# Tuning a nanobody against an Apatococcus ubiquitin-like domain

The surface this nanobody covers is made of neighbouring strands, one side of a helix and some acidic loops. It belongs to a ubiquitin-like domain-containing protein from Apatococcus. All structures and outcomes here come from computational prediction, so real binding may differ.

Target: MSDNEAKPETQNGEEMSEHVLASVATQDGKKLTFKVKWQAPLQKVFNAFCQRMSLNQDEVVFLHNSERLRKEQTLGEIDYDPEEVIECMQSQVGGA

Starting nanobody: QVQLVESGGGSVQAGGSLRLSCAASGYTISNAFMAWFRQAPGKGDERVAVINGNSGRTNYADSVKGRFTISQDNAKNTVYLQMNSLKPEDTALYYCASILFEDDIYSDWNWGQGTQVTVSS

Co-folded model of the target and the binder:
């Protein structure tokens, strides 16, 4: 059984509401920038990007430093650097 | 009504310096991301510097690291771009831009009209 420790708030019980700019781009260079709190689920970013780009979320994957992101993760958990670009790529679904 | 007014552009020889200013109105810059973009003729926009107006954290494009510095003066509601060791490839129309914190996730940049920087060899 692992011990769980509740993550402390960043400053004295009051949330800083610190935003970060996250960039997501397709392979052909179309890029959007999102204002996201460090602890928000990436699902919000994926939904917004796919809606704006008219993409089917089931047909794409999102990568950070060549690793696949999951919608439940946060920018804080992946140690996101605002100078980095999250890559949106076509998924190879059901490859026969 | 959000407005961004850039100034400080001009012509300078390579190796020189310029400081751009961006005066914001209609909001407090401590409630926004502030950024400088540039567009060279025939090229797309490049985001060269960003500051989080609340935290003061900054980010720079690799092409300008060590030469350009973004800063803010909250009392004047103004953001600066100090550009040192200028090169001919820094020649561009420089834009101030902002994204206010009050939106949840997606917001287009609010753009100024730009100020021309020309660096001659």
């Amino acid at each position: 059984m692992s011990d769980n420790e509740a993550k402390p708030e960043t400053q004295n019980g009051e949330e800083m509401s610190e935003h970060v700019l996250a960039s997501v781009a397709t392979q052909d260079g179309k890029k959007l920038t999102f204002k996201v709190k460090w602890q928000a689920p990436l699902q919000k970013v994926f939904n917004a990007f796919c809606q704006r780009m008219s993409l089917n979320q089931d047909e794409v994957v999102f990568l950070h430093n060549s690793e696949r992101l999951r919608k439940e993760q946060t920018l804080g958990e992946i140690d996101y650097d605002p100078e980095e670009v999250i890559e949106c790529m076509q998924s190879q679904v059901g490859g026969a | 009504q959000v407005q961004l007014v850039e100034s400080g552009g001009g012509s300078v020889q390579a190796g020189g310096s310029l400081r751009l200013s961006c005066a914001a109105s209609g909001y407090t810059i401590s409630n926004a991301f502030m950024a400088w973009f540039r567009q060279a003729p025939g090229k797309g926009d490049e985001r060269v510097a960003v500051i989080n107006g609340n935290s003061g954290r900054t980010n720079y494009a690799d092409s300008v690291k060590g030469r350009f510095t973004i800063s803010q003066d909250n009392a004047k509601n103004t953001v600066y771009l100090q550009m040192n060791s200028l090169k001919p490839e820094d020649t561009a129309l420089y834009y101030c831009a902002s994204i206010l914190f009050e939106d949840d996730i997606y917001s287009d940049w609010n753009w100024g009209q730009g100020t021309q920087v020309t660096v001659s060899s």

Numbering runs sequentially along each chain and follows no antibody scheme. Every swap is in the nanobody, and each mutant is built on and compared with the incumbent, the best design so far.

## Ile99 to Gly, Leu100 to Phe, Ser107 to Gly

All three sit in CDR3. Ile99 rests against the target's Lys35, while Leu100 and Ser107 only graze its Lys35 and Thr33, respectively. Is this mutant affinity-enhancing, affinity-reducing or neutral?

Prediction: strongly affinity-reducing. No reliable binding pose emerges. Two glycines may loosen the loop, though the bulky Phe could also be responsible.

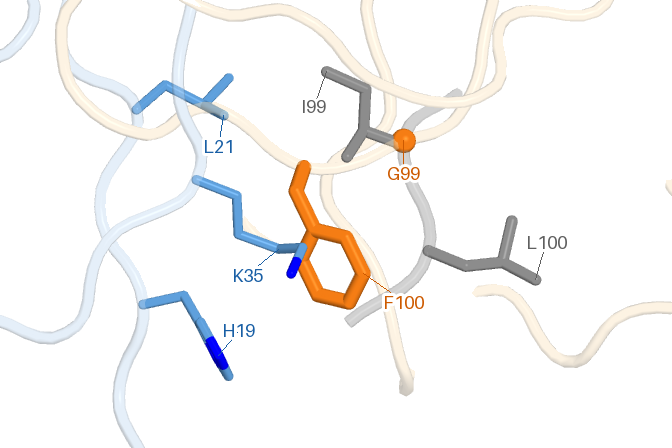
Leu100 to Phe and Ile99 to Gly, overlaid on the incumbent's pose near target His19, Leu21 and Lys35, with old side chains gray, new ones orange and target residues blue. These views use one predicted model apiece and draw its polar contacts as dashes; some don't hold up in repeat predictions, and the text doesn't count them.

## Asp103 to Arg, Ile105 to Thr

In CDR3, Asp103 and Ile105 both make backbone hydrogen bonds with target Lys35. Ile105 also nestles against target Phe34, Val36, Lys44 and Val45. Good or bad for binding?

Prediction: very bad. The nanobody has no dependable placement. Thr brings a hydroxyl to a greasy patch and Arg a positive charge near a lysine, and either could hurt.

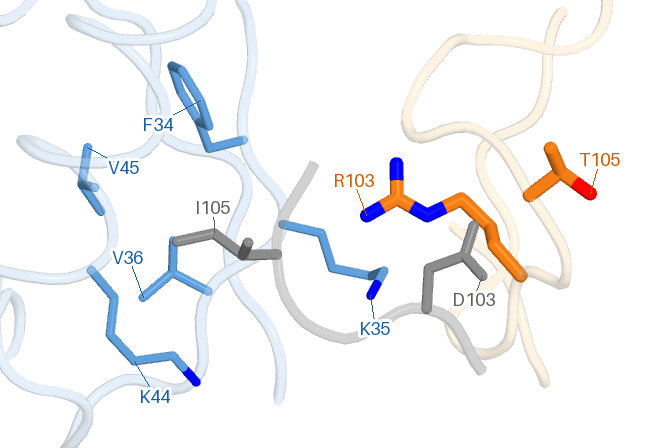
Ile105 to Thr and Asp103 to Arg, overlaid on the incumbent's pose by target Phe34, Lys35 and Val45.

## Arg57 to Ser, Ile99 to Glu

CDR2's Arg57 forms a salt bridge with target Glu18, and Ile99 leans on target Lys35. How do these swaps alter the interaction?

Prediction: it is greatly diminished, leaving the pose uncertain. Ser cannot make the salt bridge, and Glu may be costly to bury where a hydrocarbon sat.

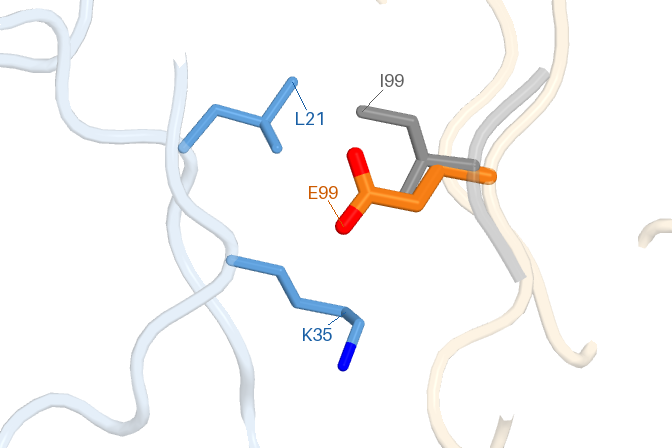
Ile99 to Glu, overlaid on the incumbent's pose beside target Leu21 and Lys35.

## Ile29 to Val, Asp104 to Glu, Tyr106 to Ile

CDR1's Ile29 has no lasting target contact. In CDR3, Asp104 brushes target Lys35, and Tyr106 lies against target Leu32, Phe34 and Arg52. How would this trio change the interaction?

Prediction: it would strengthen it, so this mutant becomes the incumbent. Ile106 keeps the tyrosine's partners and adds the target helix's Ala48. Ile99 now reaches target Leu21, and Ser107 pairs its backbone with target Thr33. Val29 and Glu104 gain nothing, which suggests, without isolating it, that compact Ile106 fits better between strand and helix.

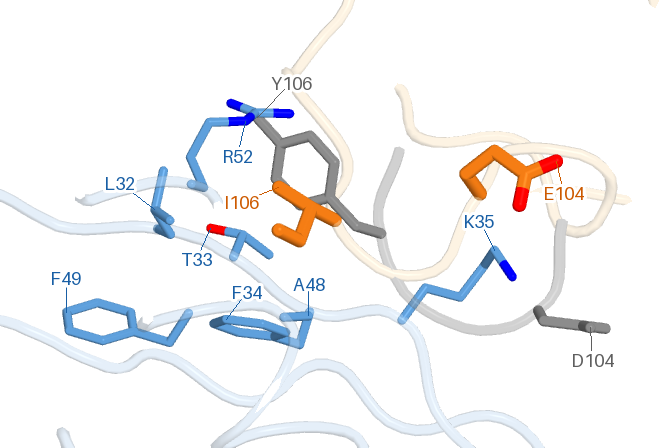
Tyr106 to Ile and Asp104 to Glu, with target Leu32, Phe34, Lys35, Ala48 and Arg52.

## Leu100 to Gly, Ile105 to Gly

Leu100 skims target Lys35, while Ile105 covers target Phe34, Val36 and Lys44. What affinity change is expected?

Prediction: a large decrease. Both glycines hydrogen-bond to target Lys35 through their backbones, but Phe101 loses its own bond there, and the packing at 105 disappears. Glu104 gains contact with target Val36 and a salt bridge to Lys44, apparently too little to replace the hydrophobic side chain.

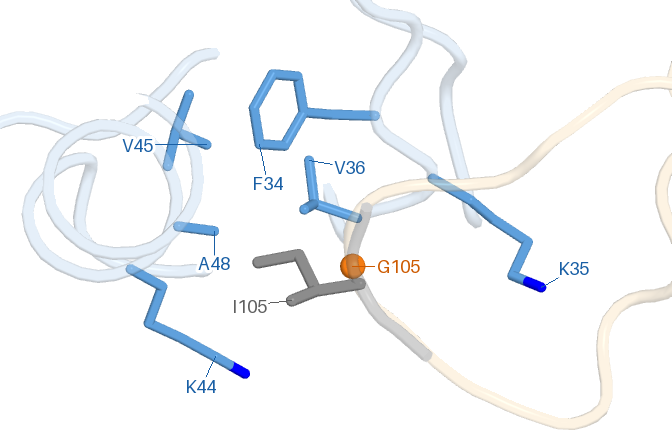
Ile105 to Gly, with target Phe34, Val36, Lys44 and Val45.

## Met34 to Ala, Leu100 to Gly, Ile105 to Gly

The same glycine pair now comes with a swap at the nanobody's Met34, a CDR1 residue with no regular target contact. Which binds more strongly, mutant or incumbent?

Prediction: the incumbent, by far. Ala34 stays off the target, and the packing at 105 and Phe101's hydrogen bond are lost again. A new salt bridge from Arg57 to target Glu15 seems unable to compensate.

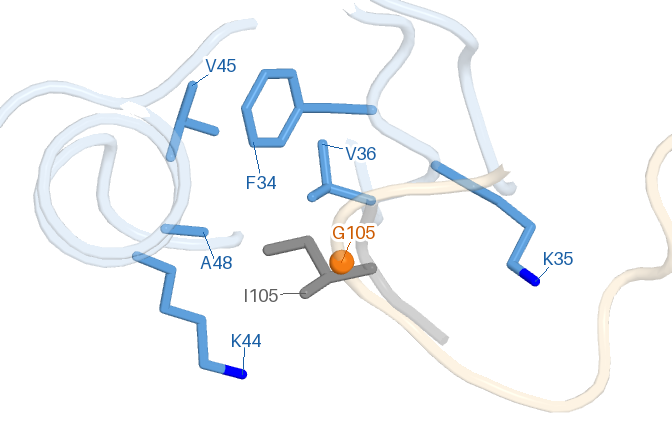
Ile105 to Gly, facing target Phe34, Lys35 and Val36.

## Arg57 to Gln, Asn59 to Tyr

In CDR2, Arg57 pairs with target Glu18, and Asn59 touches the target's Pro82 and Glu83 loop. Does this mutant enhance affinity, reduce it or leave it alone?

Prediction: it reduces it sharply. Tyr59 keeps the same partners, but Gln57 has no stable contact. Losing a positive charge beside an acidic loop is the likelier cause.

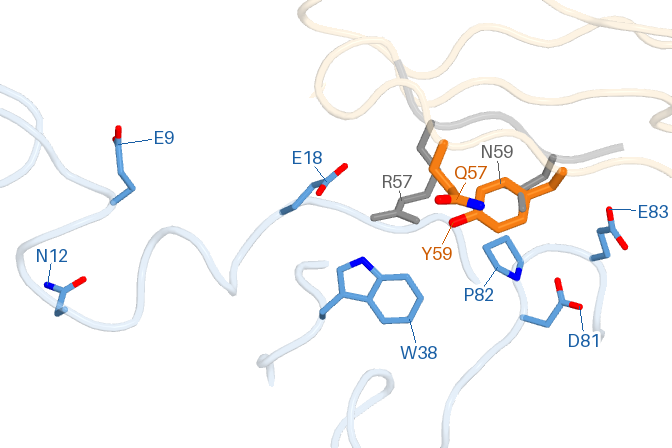
Asn59 to Tyr and Arg57 to Gln, near target Glu18, Pro82 and Glu83.

## Ser107 to Asn, Asp108 to Thr

Ser107 shares a backbone hydrogen bond with target Thr33, while its CDR3 neighbour Asp108 has no steady partner. Is the pair good or bad for binding?

Prediction: bad. Asn107 only grazes target Thr33 and Thr108 adds no contact, although the nanobody's Phe33 picks up target Lys35. Asn tends to disfavor strand geometry, which may explain the lost backbone pairing.

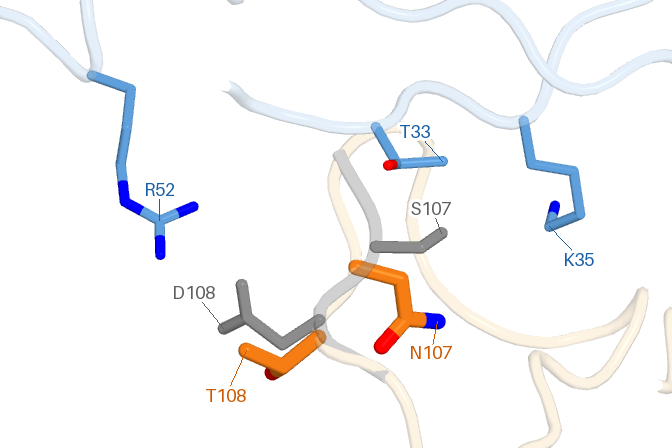
Ser107 to Asn and Asp108 to Thr, with target Thr33, Lys35 and Arg52.

## Phe33 to Glu, Leu100 to Ala, Ile105 to Thr

CDR1's Phe33 covers target His19, Val20 and Leu21. Leu100 is peripheral, and Ile105 sits on the target's Phe34 and Val36 patch. What happens to the interaction?

Prediction: it is severely diminished, and no convincing pose remains. Two hydrophobic contacts turn polar at once, and either could be too much.

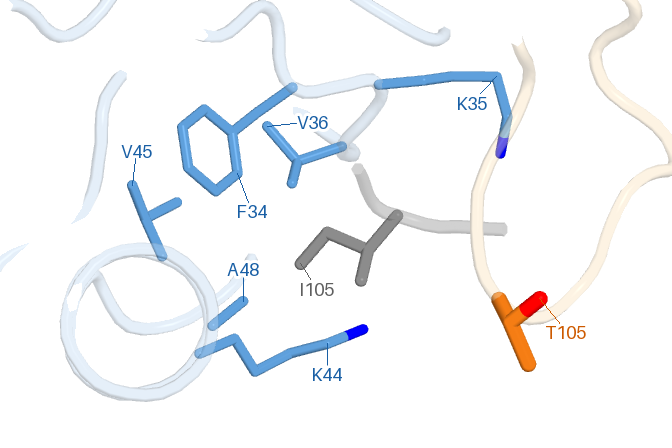
Ile105 to Thr, overlaid on the incumbent's pose by target Phe34, Val36 and Lys44.

## Ile105 to Phe, Ile106 to Tyr

These neighbours share target Phe34. Ile105 also meets target Val36 and Lys44, and Ile106 meets target Leu32, Ala48 and Arg52. How would two aromatics change the interaction?

Prediction: they would weaken it considerably. Phe105 spreads to target Val45 and Ala48. Tyr106 hydrogen-bonds to target Arg52 but gives up Leu32 and Ala48, and Ile99 slips off target Leu21. Adjacent rings may crowd the space beside the helix.

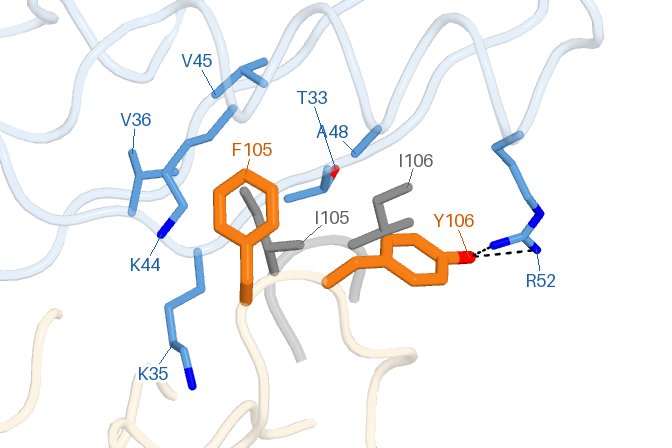
Ile105 to Phe and Ile106 to Tyr, against target Val36, Val45, Ala48 and Arg52.

## Ser55 to Asn, Ile106 to Ala

CDR2's Ser55 hydrogen-bonds to target Glu18, and Ile106 spans the target's strand and helix. What should happen to affinity?

Prediction: a steep drop. Asn55 preserves the hydrogen bond, but Ala106 retains only target Phe34, and Ile99 loses target Leu21. A methyl group is probably too short to bridge the gap.

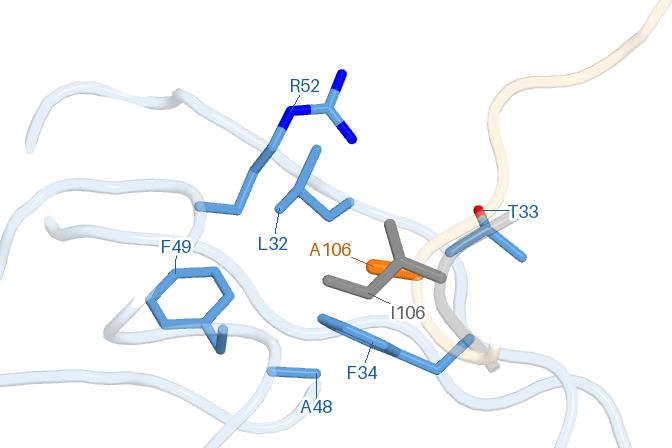
Ile106 to Ala, with target Leu32, Phe34, Ala48 and Arg52.

## Ile99 to Asp, Ile105 to Leu

Ile99 touches target Leu21, Thr33 and Lys35, while Ile105 rests on target Phe34, Val36 and Lys44. Which ranks as the stronger binder?

Prediction: the incumbent, by a wide margin. The mutant finds no trustworthy pose. Leu is the conservative swap, so suspicion falls on placing charged Asp against the target's Leu21.

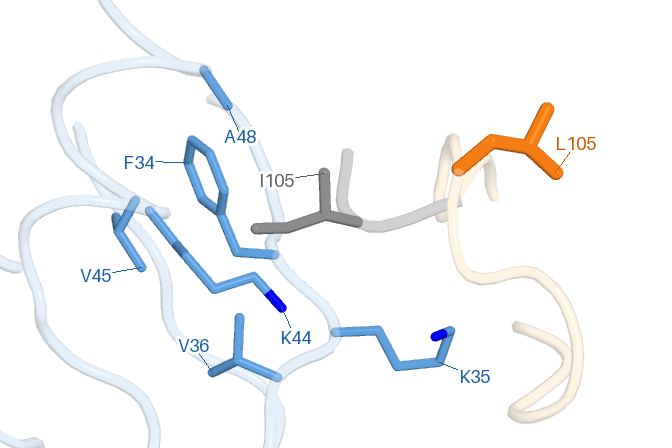
Ile105 to Leu, overlaid on the incumbent's pose near target Phe34, Val36 and Val45.

## Ile99 to Trp, Ile106 to Phe

Ile99 lies across the target's strands, and Ile106 links its Leu32 and Phe34 to the helix. Affinity-enhancing, affinity-reducing or neutral?

Prediction: affinity-reducing. Trp99 adds target Phe34, while Phe106 leaves the strand and keeps the helix, gaining a backbone hydrogen bond to target Arg52. Ile105 and Ser107 both lose their backbone pairing, so the extra bulk may pry CDR3 away.

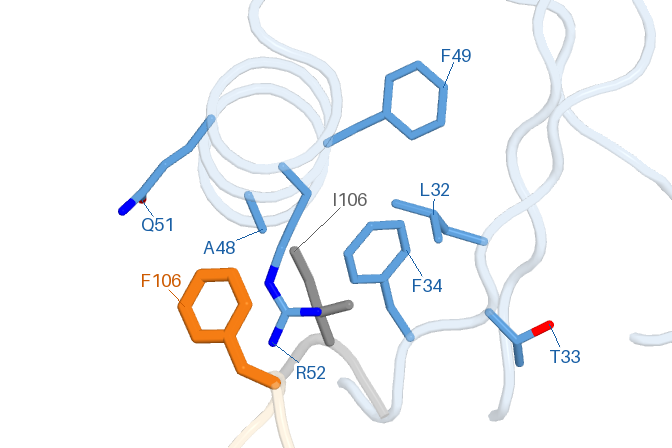
Ile106 to Phe, among target Leu32, Phe34, Ala48 and Arg52.

## Phe33 to Pro, Asn59 to Phe

The nanobody's Phe33 covers target His19 through Leu21, and Asn59 meets target Pro82 and Glu83. Good news or bad for binding?

Prediction: very bad, with no credible pose. Proline removes the aromatic ring and may distort CDR1, though Phe59 could contribute too.

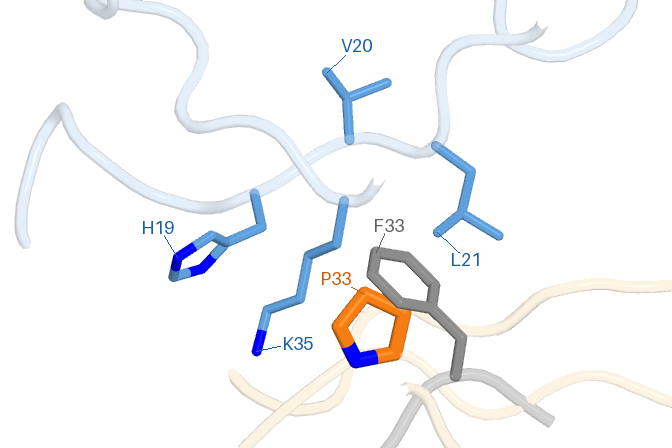
Phe33 to Pro, with target His19, Val20, Leu21 and Lys35.

## Leu100 to Gly, Ser107 to Val

Leu100 hardly reaches target Lys35, and Ser107 holds target Thr33 through its backbone. How is the interaction altered?

Prediction: it is enhanced, and this mutant takes over as incumbent. Val107 keeps the backbone bond and adds packing against target Thr33, Phe34 and Lys35. The nanobody's Phe33 gains target Lys35, while Ile99 lets go of it and Leu21. Val's preference for strands plausibly helps. Gly100 stays peripheral, and its acceptance here points to Gly105 as the problem in the earlier glycine pairs.

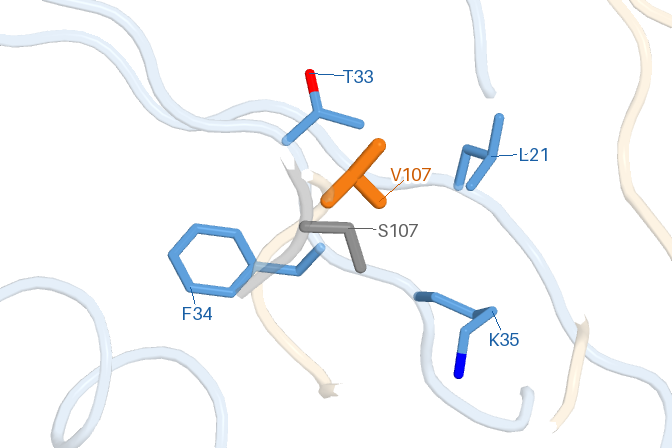
Ser107 to Val, beside target Thr33, Phe34 and Lys35.

## Gly100 to Asn, Phe101 to Ile

Gly100 just brushes target Lys35. Next along CDR3, Phe101 leans on target His19 and makes a backbone hydrogen bond to Lys35. How would these swaps affect the interaction?

Prediction: they would weaken it. Asn100 has no lasting contact, and Ile101 loses both of the phenylalanine's interactions. Ile99 regains target Leu21, but Val107 loses target Phe34. The ring may help hold the loop in position.

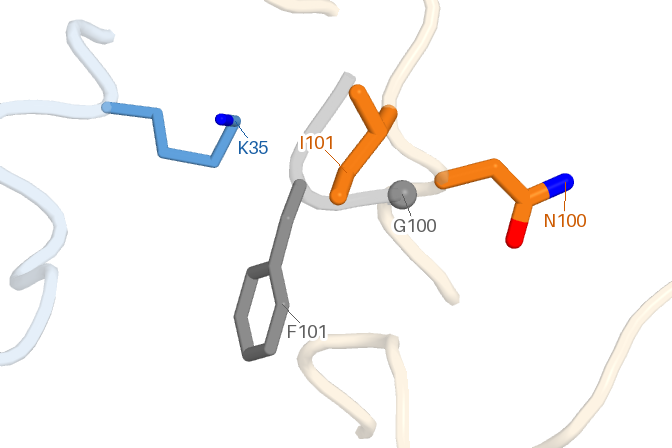
Phe101 to Ile and Gly100 to Asn near target Lys35, with the old binder overlaid on the new pose.

## Phe33 to Leu, Ile105 to Met

The nanobody's Phe33 touches target His19, Val20, Leu21 and Lys35, while Ile105 covers target Phe34, Val36 and Lys44. What is the expected change in affinity?

Prediction: an increase, making this the incumbent. Met105 keeps isoleucine's contacts and backbone bond and also reaches target Val45. Leu33 retains only target Leu21 and Lys35, but Val50 now meets Leu21 and Ile99 returns to Lys35. Flexible Met may fit more deeply while smaller Leu lets neighbours settle, though their effects cannot be separated.

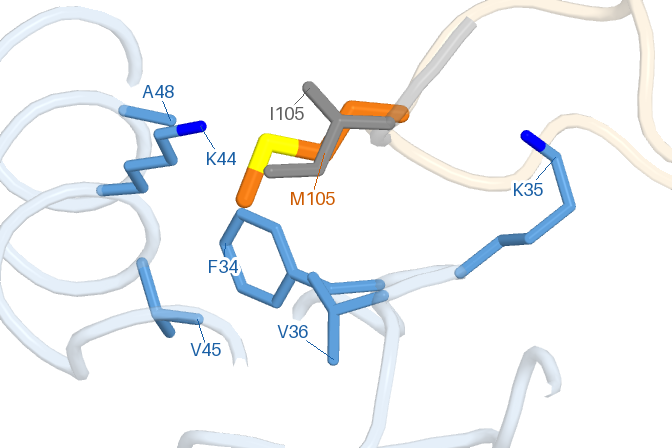
Ile105 to Met, against target Phe34, Val36, Lys44 and Val45.

## Leu33 to Met, Asn54 to Phe

Leu33 sits against target Leu21 and Lys35, and CDR2's Asn54 has no consistent target contact. Does the mutant or the incumbent bind more strongly?

Prediction: the incumbent, by a long way. Met33 keeps only target Leu21, Phe54 finds no partner, and both Phe101 and Asp103 lose their backbone bonds to target Lys35. Leu33 may help position that lysine.

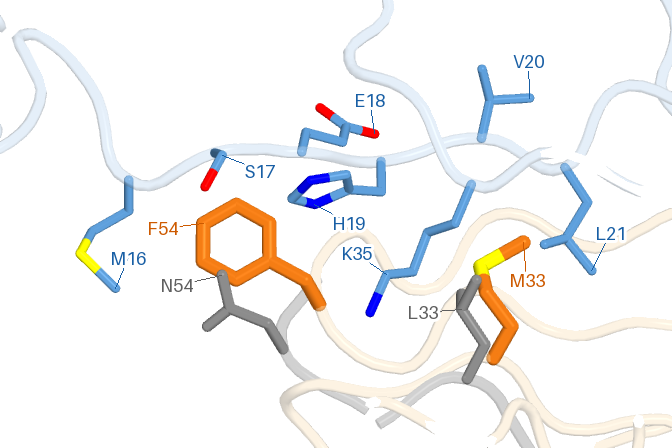
Leu33 to Met and Asn54 to Phe, near target Glu18, His19, Leu21 and Lys35.

## What this target wants from a binder

The best design is the Phe33 to Leu, Ile105 to Met mutant, which also carries Val29, Gly100, Glu104, Ile106 and Val107. It has a confidently modelled interface and is predicted to bind far better than the start.

Final nanobody: QVQLVESGGGSVQAGGSLRLSCAASGYTVSNALMAWFRQAPGKGDERVAVINGNSGRTNYADSVKGRFTISQDNAKNTVYLQMNSLKPEDTALYYCASIGFEDEMIVDWNWGQGTQVTVSS

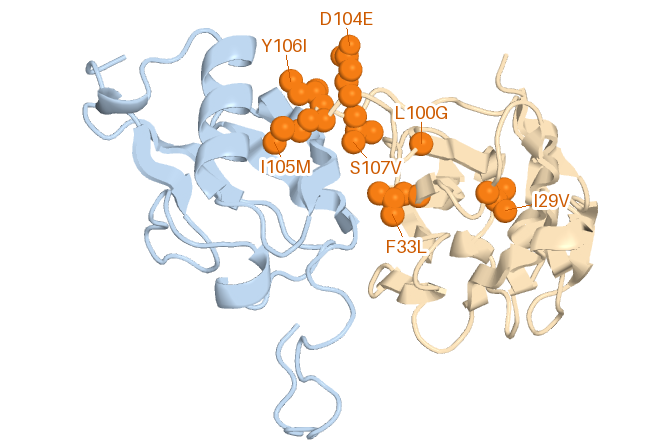
The final complex, with the target pale blue, the nanobody pale orange and side chains that differ from the start as orange spheres.

The predictions favor a CDR3 that lies along the target's strand, with backbone hydrogen bonds from nanobody positions 101, 103 and 105 to target Lys35, and from 107 to target Thr33. That stretch does best with medium-sized aliphatic side chains: Met105 reaching target Val36 and Val45, Ile106 bridging target Phe34 and the helix, and Val107 lying on the strand.

Nearby, the predictions favor hydrophobic Leu33 and Ile99 on the target's Leu21 and Lys35 face, and Phe101 against its His19. Position 57 appears to want a positive charge for the target's acidic loop, where Arg57 ends up paired with Glu14 and Glu15. Position 100 can do without a side chain.

Since the swaps came in groups, the warnings are inferences. The predictions argue against acidic residues at 33 or 99, proline at 33, glycine or threonine at 105, alanine at 106, paired aromatics among 99, 105 and 106, and extra contacts that cost the backbone pairing.